The starting design is a nanobody modelled against an M48 family metallopeptidase from Bacillaceae. Its CDR1 and CDR2 rest on the target's helices, while CDR3 reaches between helices and runs alongside a target loop.

Target sequence: MQIGGQTPVLLVQKYGVENPAVDVRLMKARWGSALTDKKMILLNAELIKAPKYCIDYVVLHELIHFKYNDHSEKFYQMLYSLMPDWEKRKAILDEEIVKDL

Starting nanobody: EVQLVESGGGLVQPGGSLRLSCAASGFIFRYYYMSWVRQAPGKGLEWIGRIGFTGRTKYNPSLESLVTISRDNSKNTLYLQMNSLRAEDTATYYCAREFDDGHSVIRGEYDYWGQGTTVTVSS

Folding the sequences together gives this model.
């Protein structure tokens, strides 16, 4: 993933975030989770059904939590800055991929 | 504090139209899926439809020809337009915010509800 591979490096360089470990598991309620204390993100195994650009959104979302723990305006400002079309990617997950589960 | 306040309910004649509003505050409204749900007297909850943050809607098939959901993100307001109202549309109408922390699988779970506005369609 072009954005996923470059986004973790940029976050490490700019905000002091080490590239976290990634684990994949079947999750019932979430597409992803950030375990910031463990320097880890979890991805839902069901993401395999989604286009790569949707997976990139989930990865970026969880990586930003290493800087901003909540969904504040600052979280969304950073998300928009790094991925200007994130809303379209999220909408595909919410409205198209969930239907296929 | 999250608040949802419905308005626009009242008495309306059969065949009439009515527009309900839901004023939202205490959260970033434009990023949430919002739904309308109603409850007729003595009955359970009936989902009417929802609208996503891109403006895309989905409706209960039994109501799809009678209702239109819209939103104005600049005013933090959700709308329900109802047409050709019948006595069976008499209900309390609620707006509800779908739970979404940005990385949840969306499953139609609602974490905040308004107090409701009552619509009575008189025969």
């Amino acid at each position: 993933m072009q954005i996923g591979g470059q986004t973790p490096v940029l976050l490490v360089q700019k905000y002091g975030v080490e590239n976290p470990a990634v684990d994949v598991r079947l999750m019932k309620a979430r597409w992803g989770s950030a375990l910031t204390d463990k320097k880890m993100i979890l991805l839902n195994a069901e993401l395999i059904k989604a286009p790569k650009y949707c997976i990139d959104y989930v990865v970026l979302h969880e990586l930003i939590h290493f800087k901003y723990n909540d969904h504040s305006e600052k979280f969304y400002q950073m998300l928009y800055s790094l991925m200007p079309d994130w809303e379209k990617r999220k909408a595909i997950l919410d409205e198209e991929i969930v239907k296929d589960l | 504090e999250v608040q949802l306040v419905e308005s626009g309910g009242g008495l309306v004649q059969p065949g009439g139209s009515l527009r309900l509003s839901c004023a939202a505050s205490g959260f970033i409204f434009r990023y949430y899926y919002m739904s309308w749900v109603r409850q007729a007297p003595g009955k359970g909850l009936e989902w009417i439809g929802r609208i996503g943050f891109t403006g895309r809607t989905k409706y209960n098939p039994s109501l799809e020809s009678l209702v239109t959901i819209s939103r104005d993100n600049s005013k933090n307001t959700l709308y329900l337009q109802m047409n050709s109202l019948r006595a069976e549309d008499t209900a309390t109408y609620y707006c509800a915010r779908e739970f979404d922390d940005g990385h949840s699988v969306i499953r139609g779970e609602y974490d905040y509800w308004g107090q409701g506005t009552t619509v009575t369609v008189s025969s």

All structures and binding outcomes here are computed rather than measured. Residues are numbered sequentially along each chain, and every mutation is in the binder.

Q: What does Y31->R do in CDR1?

A: Predicted binding is weaker, so the start remains the current lead. The tyrosine lies against target Y76, Y80 and W86. The arginine design cannot be placed reliably, but a charge plausibly suits this aromatic patch poorly.

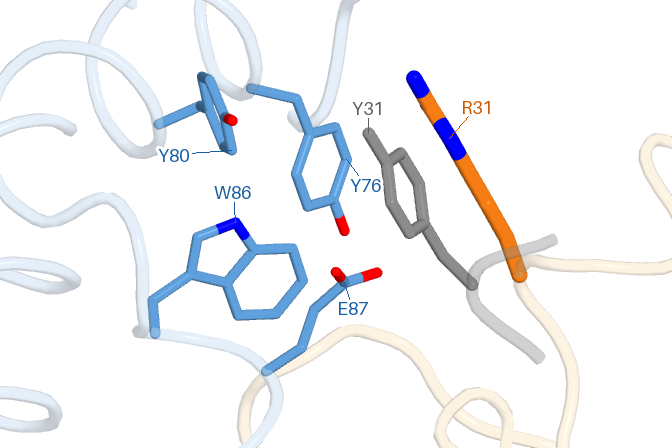
Y31->R beside target Y76, Y80 and W86, with the old side chain gray, the new one orange and target residues blue. Only one of the repeated predictions is pictured each time, with dashes for its possible hydrogen bonds; a bond that most other predictions lack is treated as absent in the text.

Q: What about Y31->V with I106->H?

A: This design is predicted to bind more tightly and becomes the current lead. Valine keeps hydrophobic contact with target Y76 and W86 but gives up Y80. In CDR3, histidine touches target D94 as isoleucine did. Binder I28 and T54 gain contacts with target S72 and E87, respectively, while some CDR3 hydrogen bonds shift or vanish. Neither mutation can be credited alone.

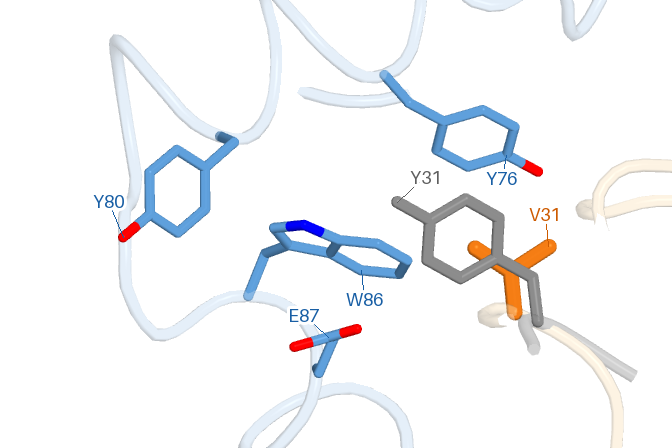
Y31->V with target Y76, Y80 and W86.

Q: How do T54->I and G102->L fare?

A: Computed binding goes down. Threonine in CDR2 rests against target E87, which isoleucine only grazes. Leucine in CDR3 meets target H61, H71, Y76 and K90, but glycine's backbone hydrogen bond to H61 is lost, along with contacts elsewhere. The added bulk may displace the binder.

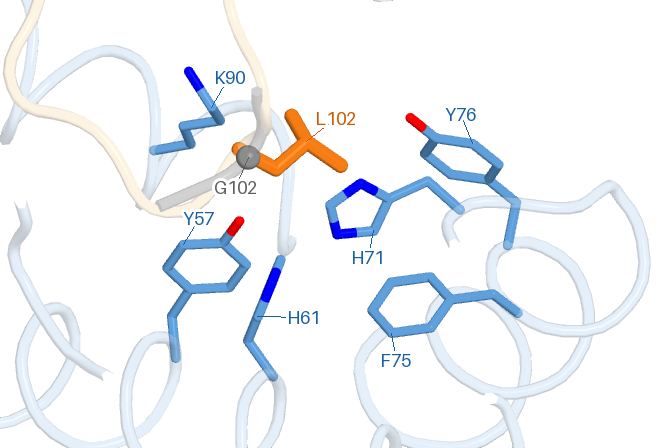
G102->L among target H61, H71, Y76 and K90.

Q: What follows from D101->R and S104->F?

A: Predicted affinity decreases sharply, and no dependable pose emerges. Binder D101 forms a salt bridge with target R30, while S104 skims the loop around it. Placing arginine opposite arginine is a likely cost, though phenylalanine may contribute.

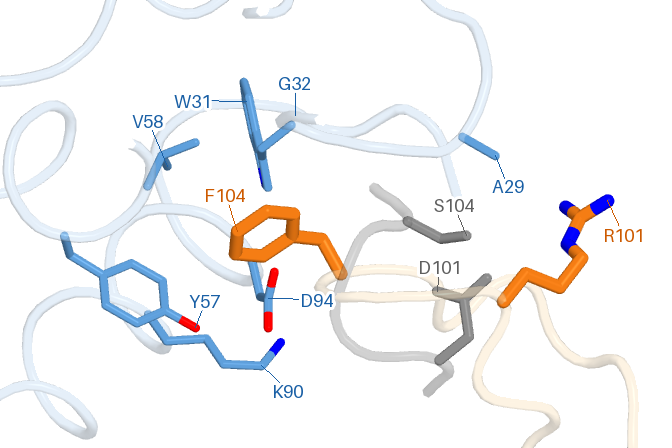
S104->F and D101->R with target A29, W31, Y57 and K90.

Q: And Y33->L with D100->S?

A: The predicted effect is strongly negative, leaving the binder's placement uncertain. In the current lead, Y33 lies against target D94 and E95 and hydrogen-bonds to both, while binder D100 pairs with target K90. Leucine lacks the hydroxyl and serine the charge, so either loss could matter.

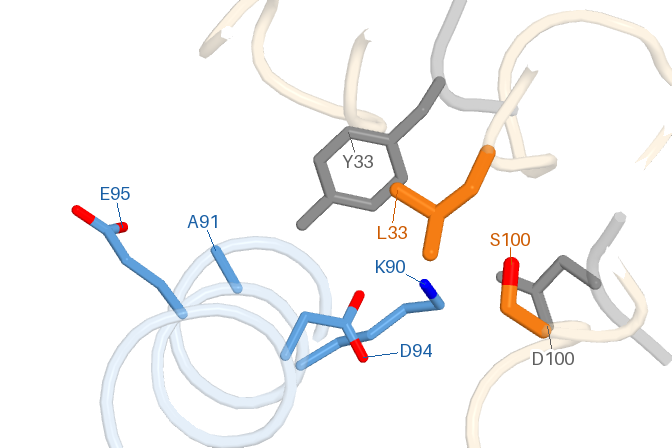
Y33->L and D100->S near target K90, D94 and E95.

Q: What happens with binder R30->S and G102->I?

A: Predicted binding is much weaker, with no trustworthy pose. Serine cannot keep the arginine's salt bridge to target E73. Isoleucine may also crowd the spot where glycine's backbone bonds to target H61.

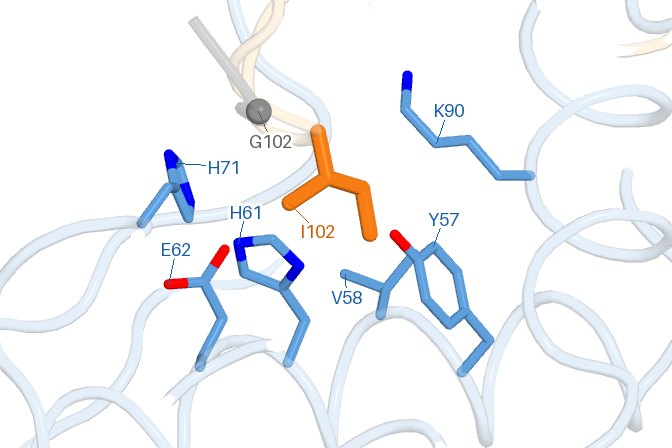
G102->I among target Y57, H61, E62 and H71.

Q: How does Y33->T work alongside V105->T?

A: Computed binding falls steeply, and the complex is too uncertain to read. Threonine probably cannot match tyrosine's reach to target D94 and E95. At position 105, it adds polarity where valine nestles against target A29, R30, W31 and V98.

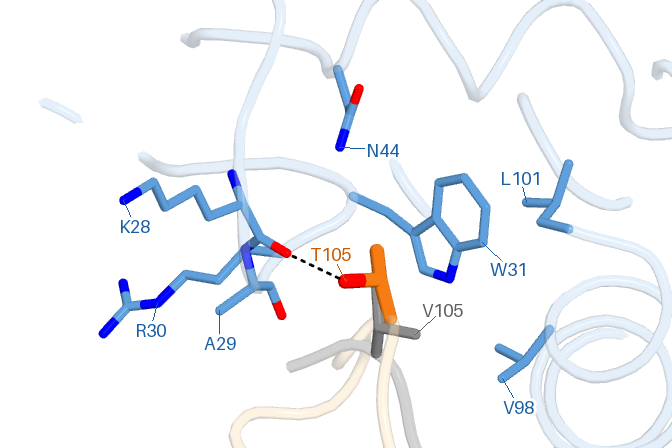
V105->T beside target A29, R30, W31 and V98.

Q: What comes of D101->L plus S104->E?

A: The design is predicted to bind far more weakly and has no reliable placement. Leucine removes the charge that pairs with target R30. A glutamate at the lightly engaged position 104 apparently does not make up for it.

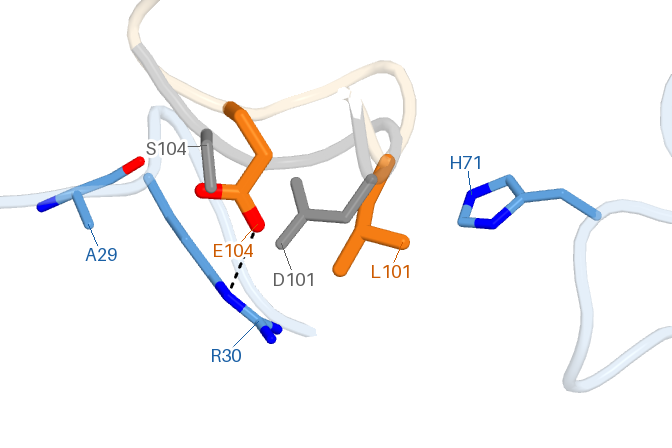
S104->E and D101->L with target A29, R30 and H71.

Q: What does Y33->N do by itself?

A: Predicted affinity decreases greatly. No credible pose is available, but this mutation isolates position 33. Polarity alone seems insufficient: the contact with target D94 and E95 probably needs tyrosine's ring and far-reaching hydroxyl.

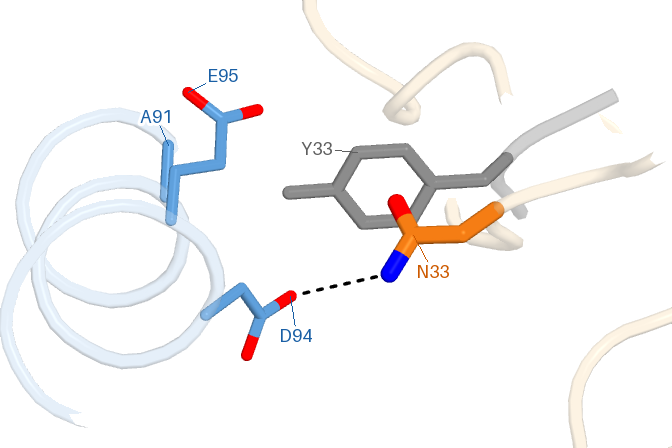
Y33->N near target A91, D94 and E95.

Q: What about F53->E with D100->Q?

A: Computed binding goes far down, and the pose is unresolved. Phenylalanine lies across target E87, K90 and A91, so glutamate would swap a nonpolar surface for a charge near another acid. Glutamine also gives up the salt bridge to target K90.

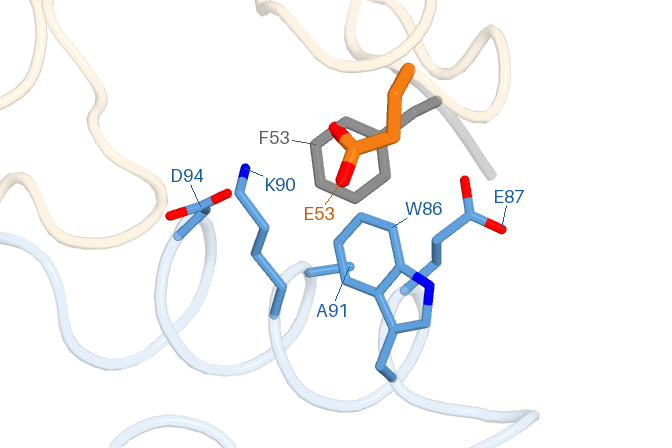
F53->E beside target E87, K90 and A91.

Q: How do D101->S and V105->I compare with the current lead?

A: Predicted binding is weaker. Isoleucine preserves valine's contacts, including the backbone hydrogen bond with target A29. Serine's backbone bonds to target K90, but the salt bridge to target R30 is gone. That loss is the likelier cause, although contacts also shift elsewhere.

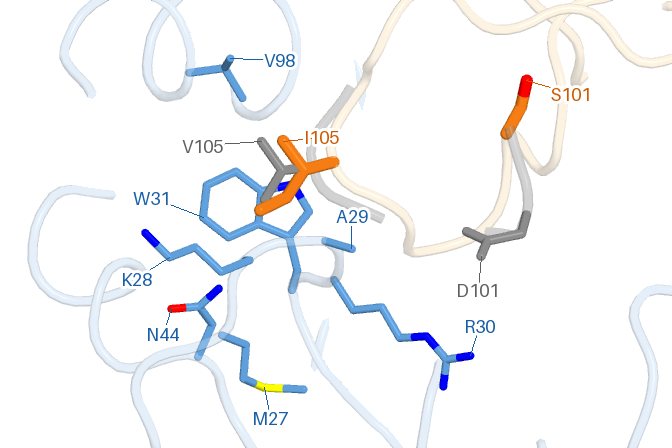
V105->I and D101->S with target A29, R30, W31 and V98.

Q: What is the effect of F53->L and H103->L?

A: Predicted affinity increases, and both mutations join the current lead. Binder L53 keeps contact with target E87 and K90 and trades A91 for W86. At position 103, histidine's hydrogen bonds to target E62 and H65 give way to leucine's contacts with target G32, Y57, V58, H61 and E62. The backbone bond to target W31 survives. This pocket may prefer a nonpolar occupant, though the two mutations' effects cannot be separated.

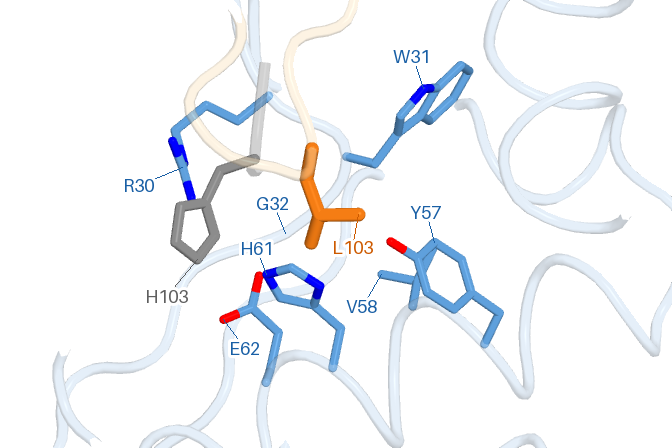
H103->L among target W31, Y57, V58, H61 and E62.

Q: How does T54->Y fare?

A: The predicted effect is negative. Threonine touches target E87 and K88, whereas tyrosine retains only K88. The large ring may fit less closely against this helix.

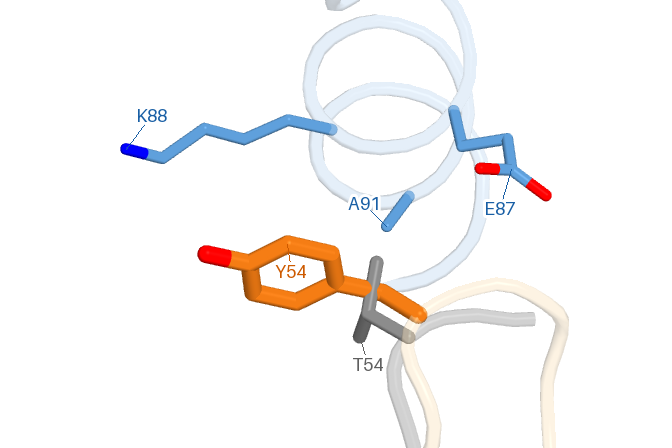
T54->Y beside target E87, K88 and A91.

Q: And S104->Y?

A: Computed binding goes up, making this the current lead. Serine only brushes target A29, W31 and D94, while tyrosine settles against A29. The ring probably helps by covering more of the target loop.

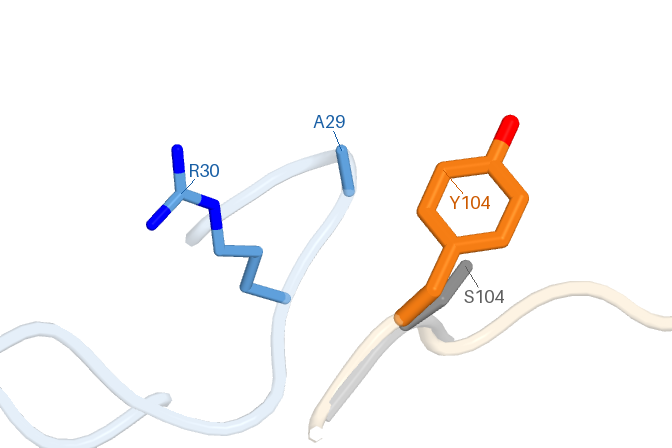
S104->Y with target A29 and R30.

Q: What happens with I28->T and V105->R?

A: This design is predicted to bind much more weakly. Threonine hydrogen-bonds to target E73 but loses isoleucine's fit against S72, E73 and Y76. Arginine keeps most of valine's contacts and adds a salt bridge to target E46 and a hydrogen bond to the backbone of target M27. These new bonds may not repay the lost nonpolar contact, but the cause is unclear.

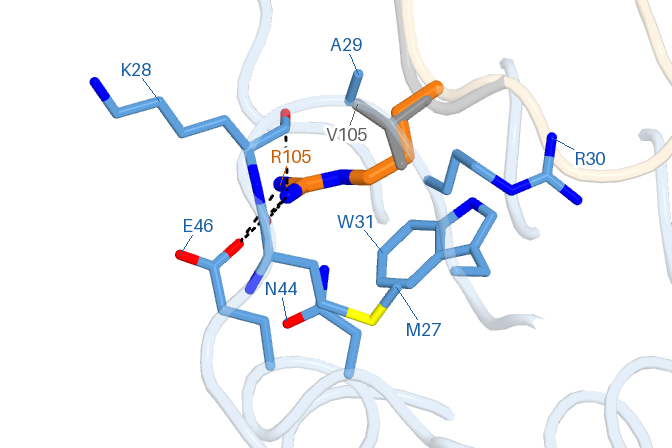
V105->R near target M27, A29, W31 and E46.

Q: What do Y33->H and H106->E do together?

A: Predicted affinity decreases substantially. Histidine at 33 still hydrogen-bonds to target D94, but loses the bond to E95 and tyrosine's close fit against both. Glutamate at 106 drops the bond to the backbone of target K28 and finds no lasting partner. Both losses may contribute.

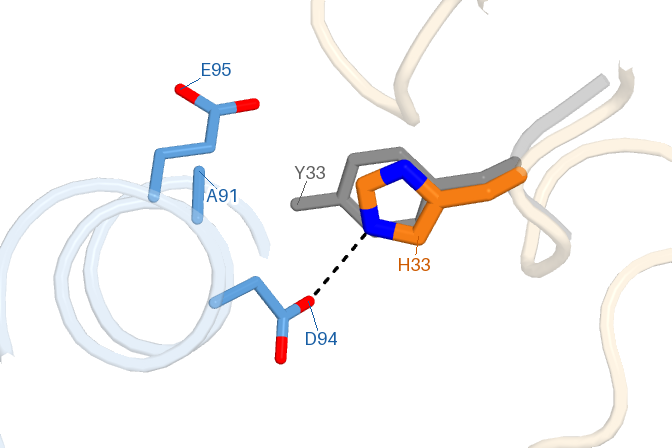
Y33->H beside target A91, D94 and E95.

Q: What does T54->N change?

A: Predicted binding is far weaker. Asparagine makes no consistent contact where threonine meets target E87 and K88. Threonine's compact, branched shape may suit the spot, though this small contact hardly explains so large a drop.

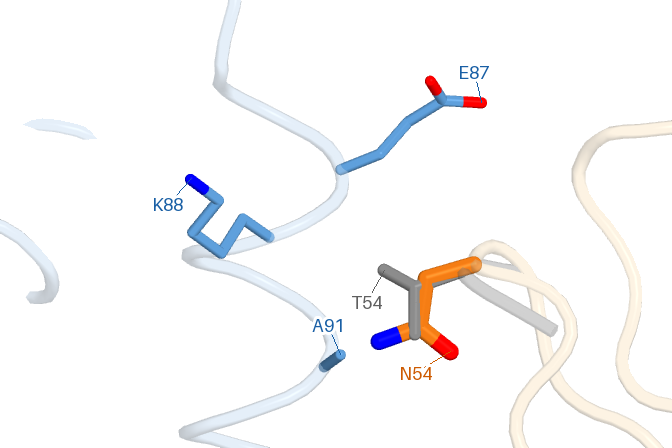
T54->N with target E87, K88 and A91.

The best design overall carries Y31->V, F53->L, H103->L, S104->Y and I106->H. It is predicted to bind much more tightly than the start, and its interface is modelled with confidence.

Final sequence: EVQLVESGGGLVQPGGSLRLSCAASGFIFRVYYMSWVRQAPGKGLEWIGRIGLTGRTKYNPSLESLVTISRDNSKNTLYLQMNSLRAEDTATYYCAREFDDGLYVHRGEYDYWGQGTTVTVSS

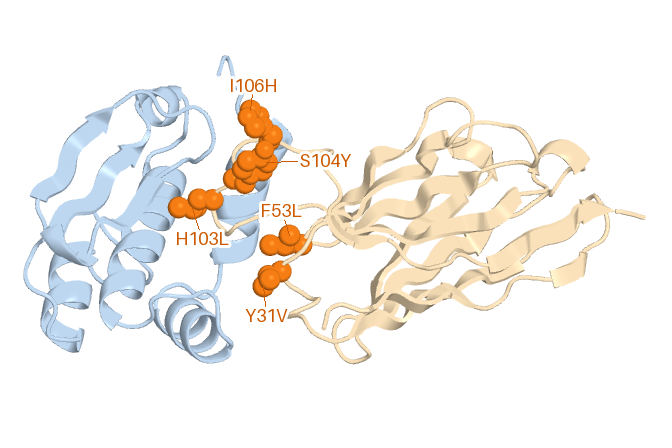
The final complex, with the target pale blue, the binder pale orange and side chains that differ from the start as orange spheres.

Against this target, the predictions favor nonpolar contacts framed by well-placed polar ones. In CDR1, tyrosine at 33 has the clearest support, engaging target D94 and E95. Hydrophobic binder I28 and V31 cover the patch around target Y76 and W86. In CDR2, the favored combination is leucine at 53 and a compact threonine at 54, both against target E87.

In CDR3, the predictions favor glycine at 102, leucine at 103 in the pocket by target Y57 and V58, tyrosine at 104, valine at 105 and histidine at 106. Of these, only the tyrosine is tested alone. The backbones at 103 and 105 pair with target W31 and A29. Salt bridges complete the interface, linking binder R30 to target E73, binder R56 to target E95 and E96, binder D100 to target K90, and binder D101 to target R30.

The predictions argue against replacing binder Y33 or T54, or putting arginine at 31. Paired mutations also suggest avoiding bulk at 102, charge at 53 or 105, and loss of the acids at 100 and 101.